Biochemist: The surface our nanobody covers is a patch of strands and adjoining loops on a single-stranded DNA-binding protein from an unclassified Mycoplasma. Numbering runs sequentially along each chain, not by an antibody scheme.

The target: MVNQVFLIGRLVRNPELFETANKTEVAKITLAIQKGYKNQDGIYEVDYINCTLWRGIAKSICDYCKKGDTIAVRGKLESNRYEKDGKMVYSTDVIAEKISFISSKKEEIKKEIE

The starting nanobody: DVQLVESGGGVVQPGGSLRLSCVASGYPFSDLAMGWYRQAPGKEREKVAHIDPLYVTGYADSAKGRFTISRDESKNTVYLQMNSLRPEDTAAYYCRAEDVMRLLPYWGQGTLVTVSS

Structural biologist: Every structure and every effect on binding here is a computational judgment, not a measurement.

Biochemist: What's the likely effect of the first mutation, L54N?

Structural biologist: Likely a large loss in binding. The binder's Leu54, in CDR2, nestles among the target's Arg10, Leu11, Val12 and Lys67. With asparagine there is no reliable docking, probably because a polar amide suits those aliphatic surfaces poorly.

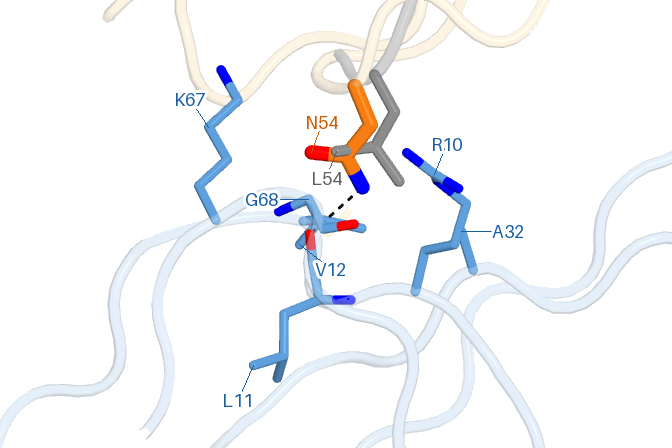
L54N near Arg10, Leu11, Val12 and Lys67, with the old side chain gray, the new one orange and target residues blue. These views use one predicted model apiece and draw its polar contacts as dashes; only those that persist from model to model count as bonds in the text.

Biochemist: What consequence does L54E have?

Structural biologist: Predicted binding becomes much weaker, and the placement is again uncertain. The target's Arg10 and Lys67 might seem to invite an acid, but apparently their charges cannot make up for losing leucine's hydrophobic contact.

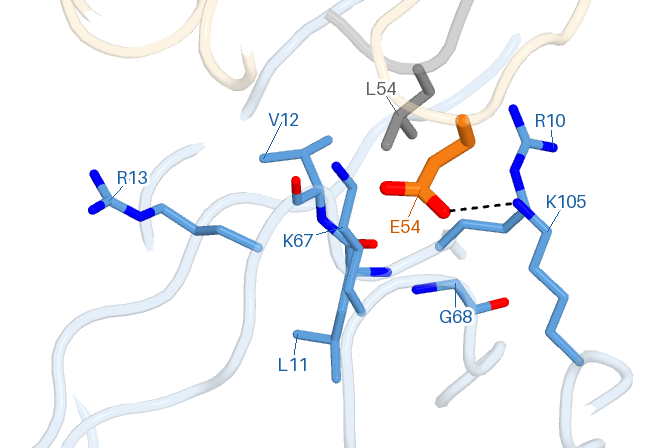
L54E with the target's Arg10, Leu11, Val12 and Lys67.

Biochemist: Which binds more strongly, A33Q or the current lead?

Structural biologist: The lead, in the prediction. CDR1's Ala33 only grazes the target's Tyr48, whereas glutamine hydrogen-bonds to it, and the binder's Asp31 and Asp99 engage the target's Arg13. However, the binder's Met101 loses its backbone hydrogen bond to the target's Asn50, which may outweigh those gains.

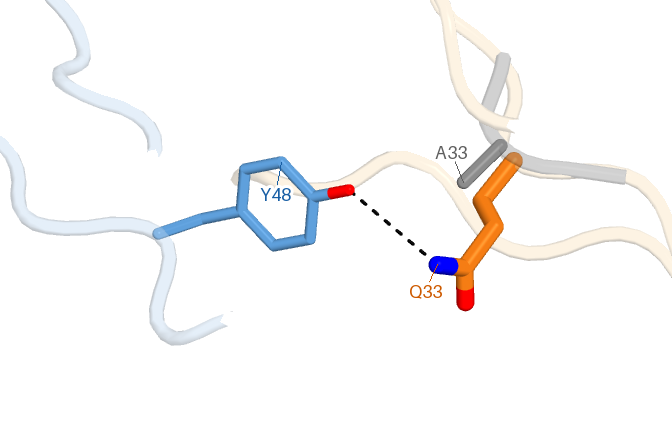
A33Q beside the target's Tyr48.

Biochemist: Should I prioritize L54E/Y59G?

Structural biologist: No, expected binding falls sharply, with no dependable pose. CDR2's Tyr59 only skims the target's Asp41, Gly42 and Ile43. Since L54E alone is so damaging, we learn little about the glycine.

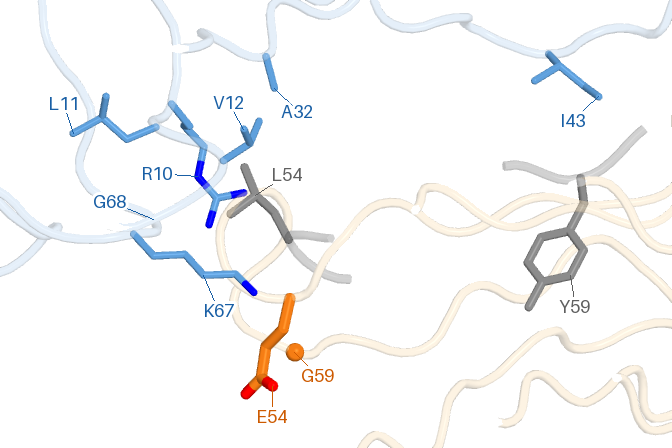
L54E/Y59G laid onto the earlier design's pose, with the target's Arg10, Val12, Ile43 and Lys67.

Biochemist: Verdict on P53V?

Structural biologist: Predicted to be detrimental. Valine keeps this CDR2 position's backbone hydrogen bond to the target's Lys67 and adds contact with Val12, but the binder's Asp52 loses its hydrogen bond to the target's Tyr48. Proline's rigidity may hold that neighbor in place.

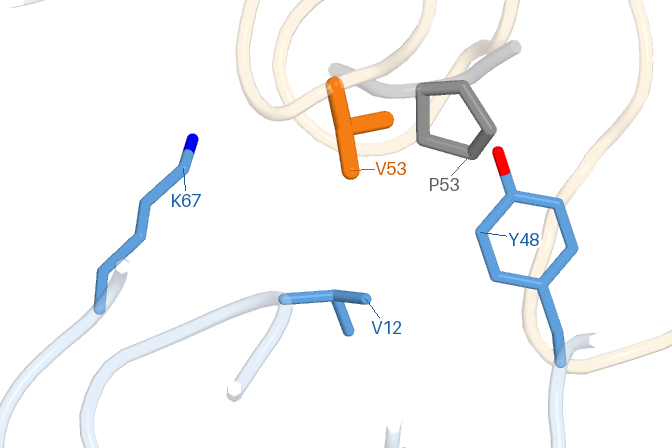
P53V with the target's Val12, Tyr48 and Lys67.

Biochemist: Does D52E/L54E sacrifice binding strength?

Structural biologist: Yes, heavily, by the prediction, and no convincing complex emerges. Lengthening Asp52 could disturb its bond to the target's Tyr48, but L54E suffices to explain the loss.

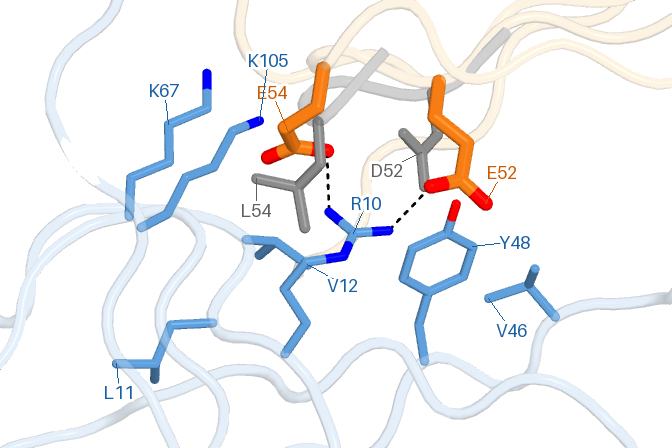
D52E/L54E with the target's Arg10, Val12, Tyr48 and Lys67.

Biochemist: What's the likely effect of S30T?

Structural biologist: Likely a loss in binding. CDR1's Ser30 hardly reaches the target's Lys67, while the threonine variant makes a backbone hydrogen bond to it. The contacts don't explain the drop.

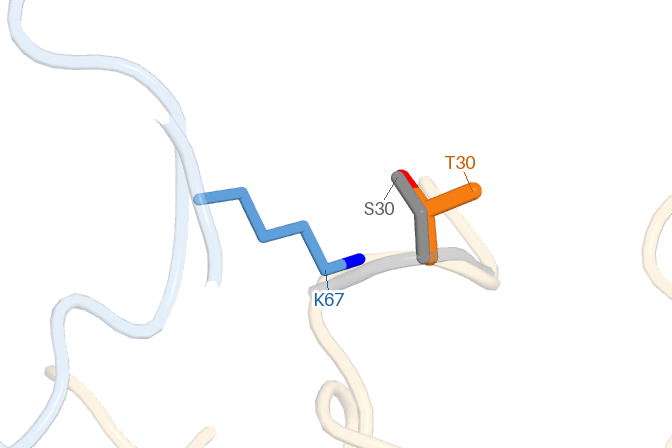
S30T beside the target's Lys67.

Biochemist: What does M101W do to binding?

Structural biologist: It is predicted to become far weaker. CDR3's Met101 lies against the target's Arg13 and hydrogen-bonds through its backbone to Asn50. Tryptophan leaves the docking unresolved, perhaps because its rigid rings are too bulky here.

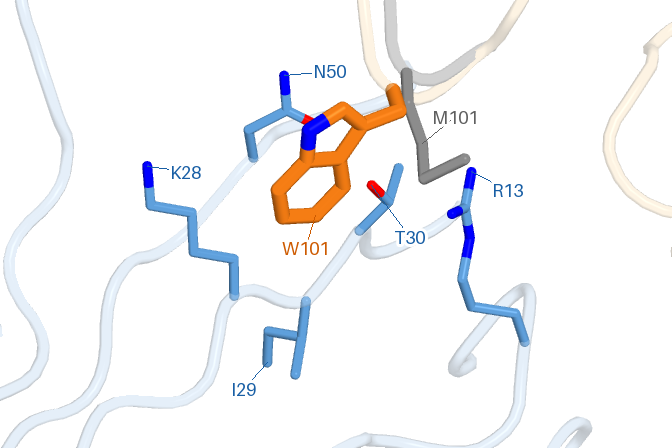
M101W with the target's Arg13, Thr30 and Asn50.

Biochemist: How does V100I compare with the current lead?

Structural biologist: The lead is expected to bind much more strongly. CDR3's Val100 rests on the target's Tyr48. Isoleucine adds just one carbon, yet no trustworthy pose remains, suggesting a tight fit.

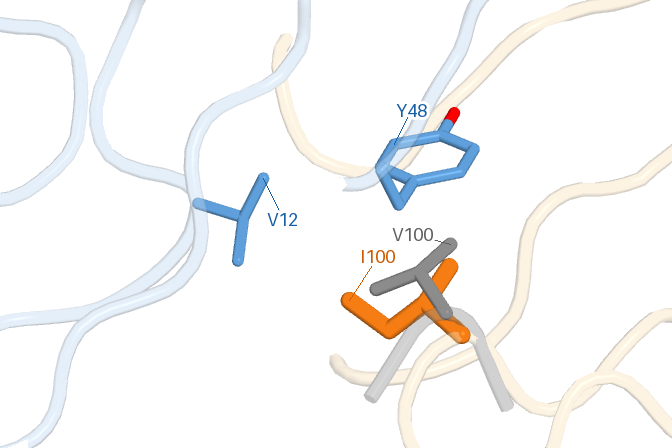
V100I with the target's Val12 and Tyr48.

Biochemist: Should I prioritize M101V?

Structural biologist: Yes, predicted binding rises, and this becomes the current lead. Valine keeps methionine's contact with the target's Arg13 and the backbone bond to Asn50. The binder's Val100 now also meets the target's Val12, and its Leu103 meets Tyr48. A compact side chain may let CDR3 settle closer.

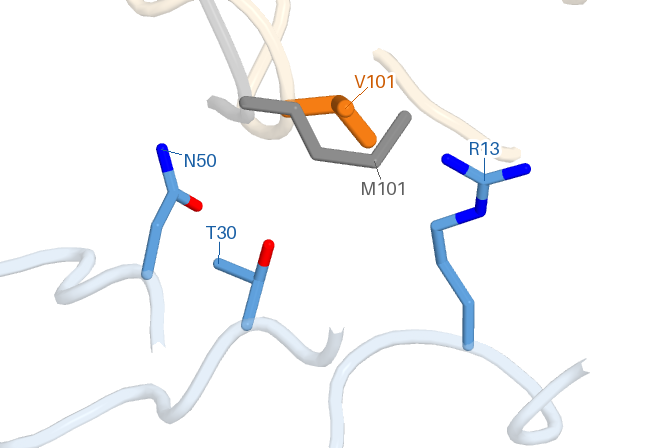
M101V with the target's Arg13, Thr30 and Asn50.

Biochemist: Verdict on D52M/L54W?

Structural biologist: Strongly detrimental in the model, with no credible placement. Methionine cannot replace aspartate's hydrogen bond to the target's Tyr48, and tryptophan may overfill leucine's site. Either could be responsible.

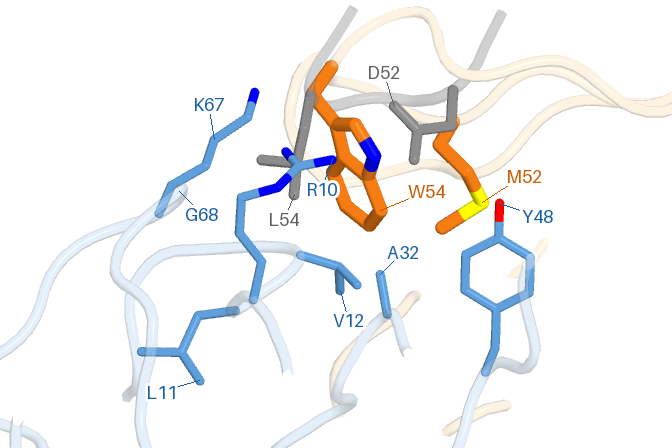
D52M/L54W with the target's Arg10, Val12, Tyr48 and Lys67.

Biochemist: Does H50F sacrifice binding strength?

Structural biologist: No, computed strength improves, so it joins M101V in the current lead. CDR2's His50 only brushes the target's Ile43, Tyr44 and Glu45. Phenylalanine sits against Ile43 and Val46, which plausibly prefer a nonpolar ring.

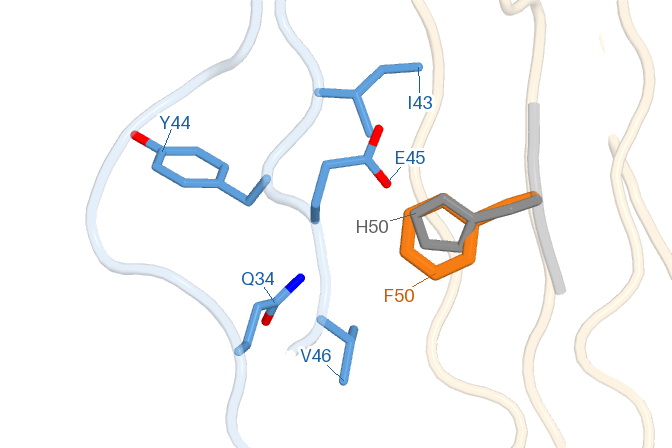
H50F with the target's Ile43, Tyr44, Glu45 and Val46.

Biochemist: What's the likely effect of Y59F/V100F?

Structural biologist: Likely a large loss. The binder's residue 59 stays peripheral, while Phe100 keeps the target's Val12 and Tyr48, reaches Thr30 and makes a backbone bond to Asn50. But the binder's Val101 loses its own bond to Asn50, Pro53 its bond to Lys67, and Asp31 the salt bridge to Arg13 that it has in the lead.

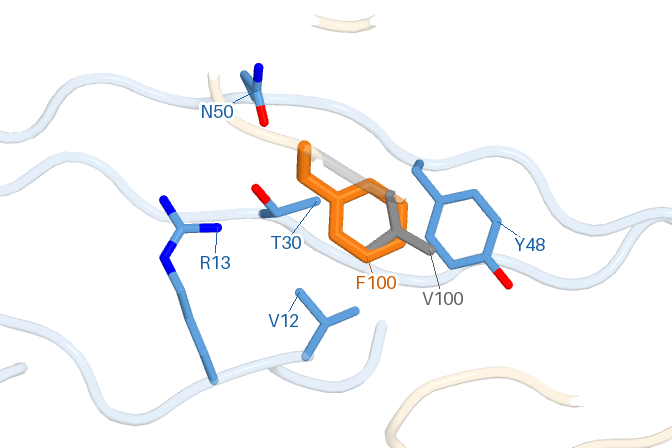
V100F in the double variant, with the target's Val12, Thr30, Tyr48 and Asn50.

Biochemist: What consequence does A33M/D52Y have?

Structural biologist: Predicted binding becomes much weaker, and the pose is unreliable. Both positions face the target's Tyr48, so two larger side chains may crowd it while displacing aspartate's hydrogen bond. Their effects can't be separated.

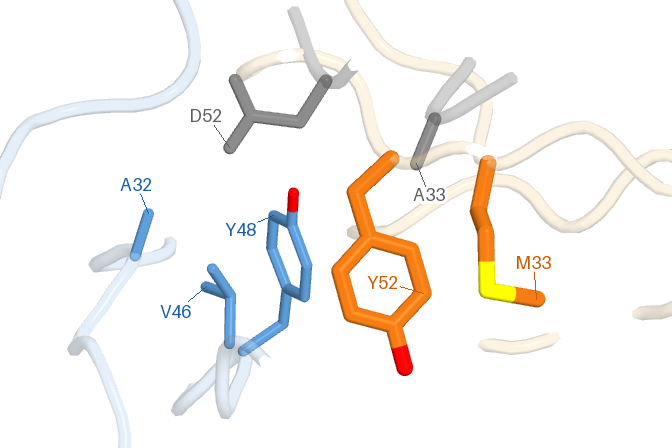
A33M/D52Y with the target's Ala32, Val46 and Tyr48.

Biochemist: Which is stronger, V100F alone or the current lead?

Structural biologist: The lead, by a wide predicted margin. Phe100 makes the same contacts as in the double variant, and the same three bonds vanish, so Y59F isn't needed for the damage. The binder's Asp52 and Lys64 gain contacts with the target's Tyr48 and Gly42, but the ring seems to push all three CDRs out of position.

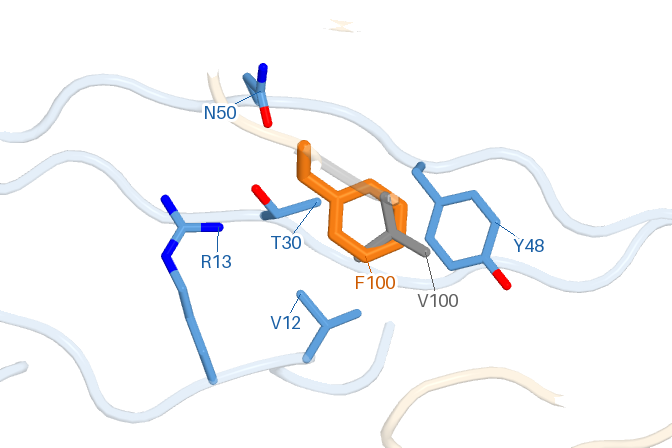
V100F with the target's Val12, Arg13, Thr30, Tyr48 and Asn50.

Biochemist: Should I prioritize D31Y/V100I?

Structural biologist: No, computed binding falls steeply. Tyr31 lies against the target's Arg13 but cannot keep the salt bridge, while Ile100 retains valine's partners. The binder's Ala60 gains contact with the target's Asp41, but Leu103 leaves Tyr48 and Ser30 loses a backbone bond to Lys67. V100I was costly before, so I can't single out the tyrosine.

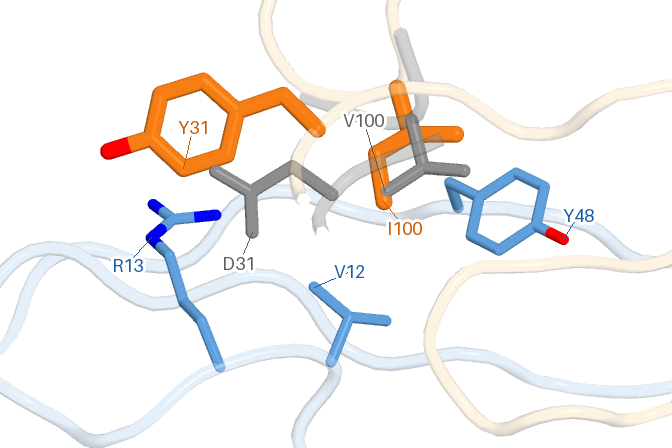
D31Y/V100I with the target's Val12, Arg13 and Tyr48.

Biochemist: Verdict on A33Q/E98L?

Structural biologist: Predicted to be beneficial, and both enter the current lead, although the binder's Ser30 loses its backbone bond to Lys67. Ala33 and CDR3's Glu98 make only glancing contact with the target's Tyr48; now glutamine hydrogen-bonds to it and leucine rests against it. A nonpolar neighbor probably suits that ring better than a carboxylate. Still, A33Q alone hurt the starting design and E98L is untested alone, so the credit goes to the pair in this background.

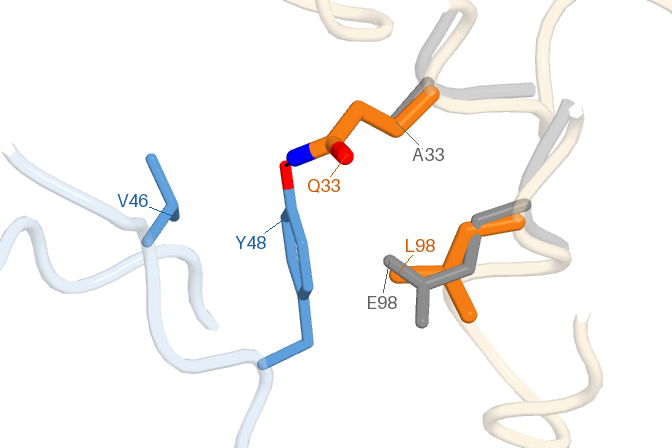
A33Q/E98L with the target's Val46 and Tyr48.

Biochemist: Does L98F sacrifice binding strength?

Structural biologist: No, predicted strength is about the same. Phenylalanine contacts the target's Tyr48 as leucine does, so either hydrophobe seems to serve. The lead keeps leucine.

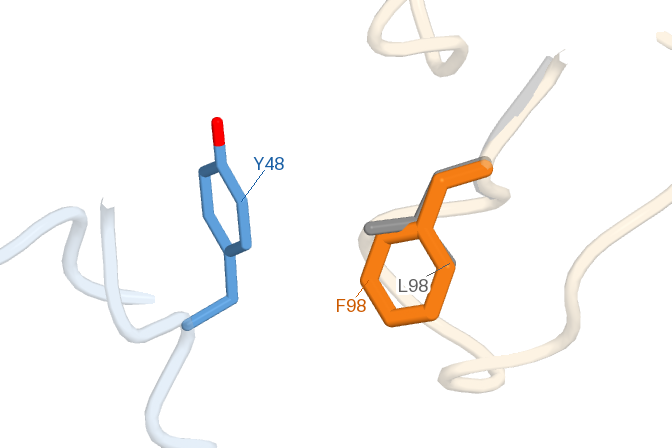
L98F beside the target's Tyr48.

Biochemist: Which design comes out best overall?

Structural biologist: The one carrying A33Q/H50F/E98L/M101V, which has a confidently modelled interface and is predicted to bind far better than the start.

Its sequence: DVQLVESGGGVVQPGGSLRLSCVASGYPFSDLQMGWYRQAPGKEREKVAFIDPLYVTGYADSAKGRFTISRDESKNTVYLQMNSLRPEDTAAYYCRALDVVRLLPYWGQGTLVTVSS

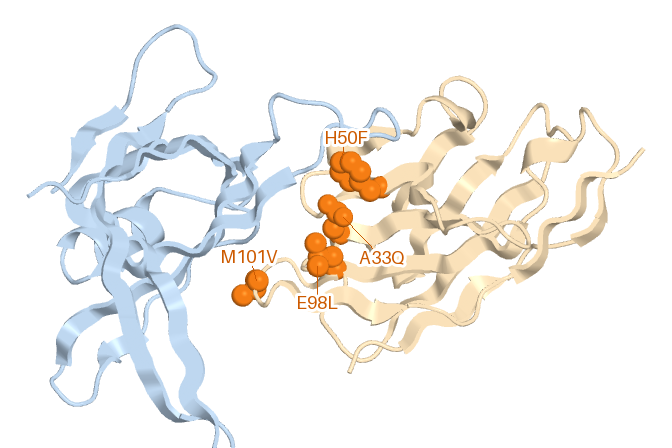
The final complex, with the target pale blue, the binder pale orange and side chains that differ from the start as orange spheres.

Biochemist: So what does this target want from a binder?

Structural biologist: The predictions favor surrounding the target's Tyr48 with hydrogen bonds from the binder's Asp52 and Gln33, the latter paired with leucine or phenylalanine at 98, and nonpolar contact from Val100. They favor Leu54 against the target's Arg10, Leu11, Val12 and Lys67, Pro53 beside it, and Phe50 on the target's Ile43 and Val46. The target's Arg13 is met by the binder's acidic Asp31 and compact Val101, whose backbone bonds to Asn50. The framework adds Lys47's salt bridge to the target's Glu45 and Asp61's backbone bond to Asp41, though no round tests those.

The predictions disfavor polar or acidic residues at binder position 54, anything larger than valine at 100, tryptophan at 101, valine at 53 and threonine at 30. They also warn against buying a new contact at the cost of existing hydrogen bonds and salt bridges.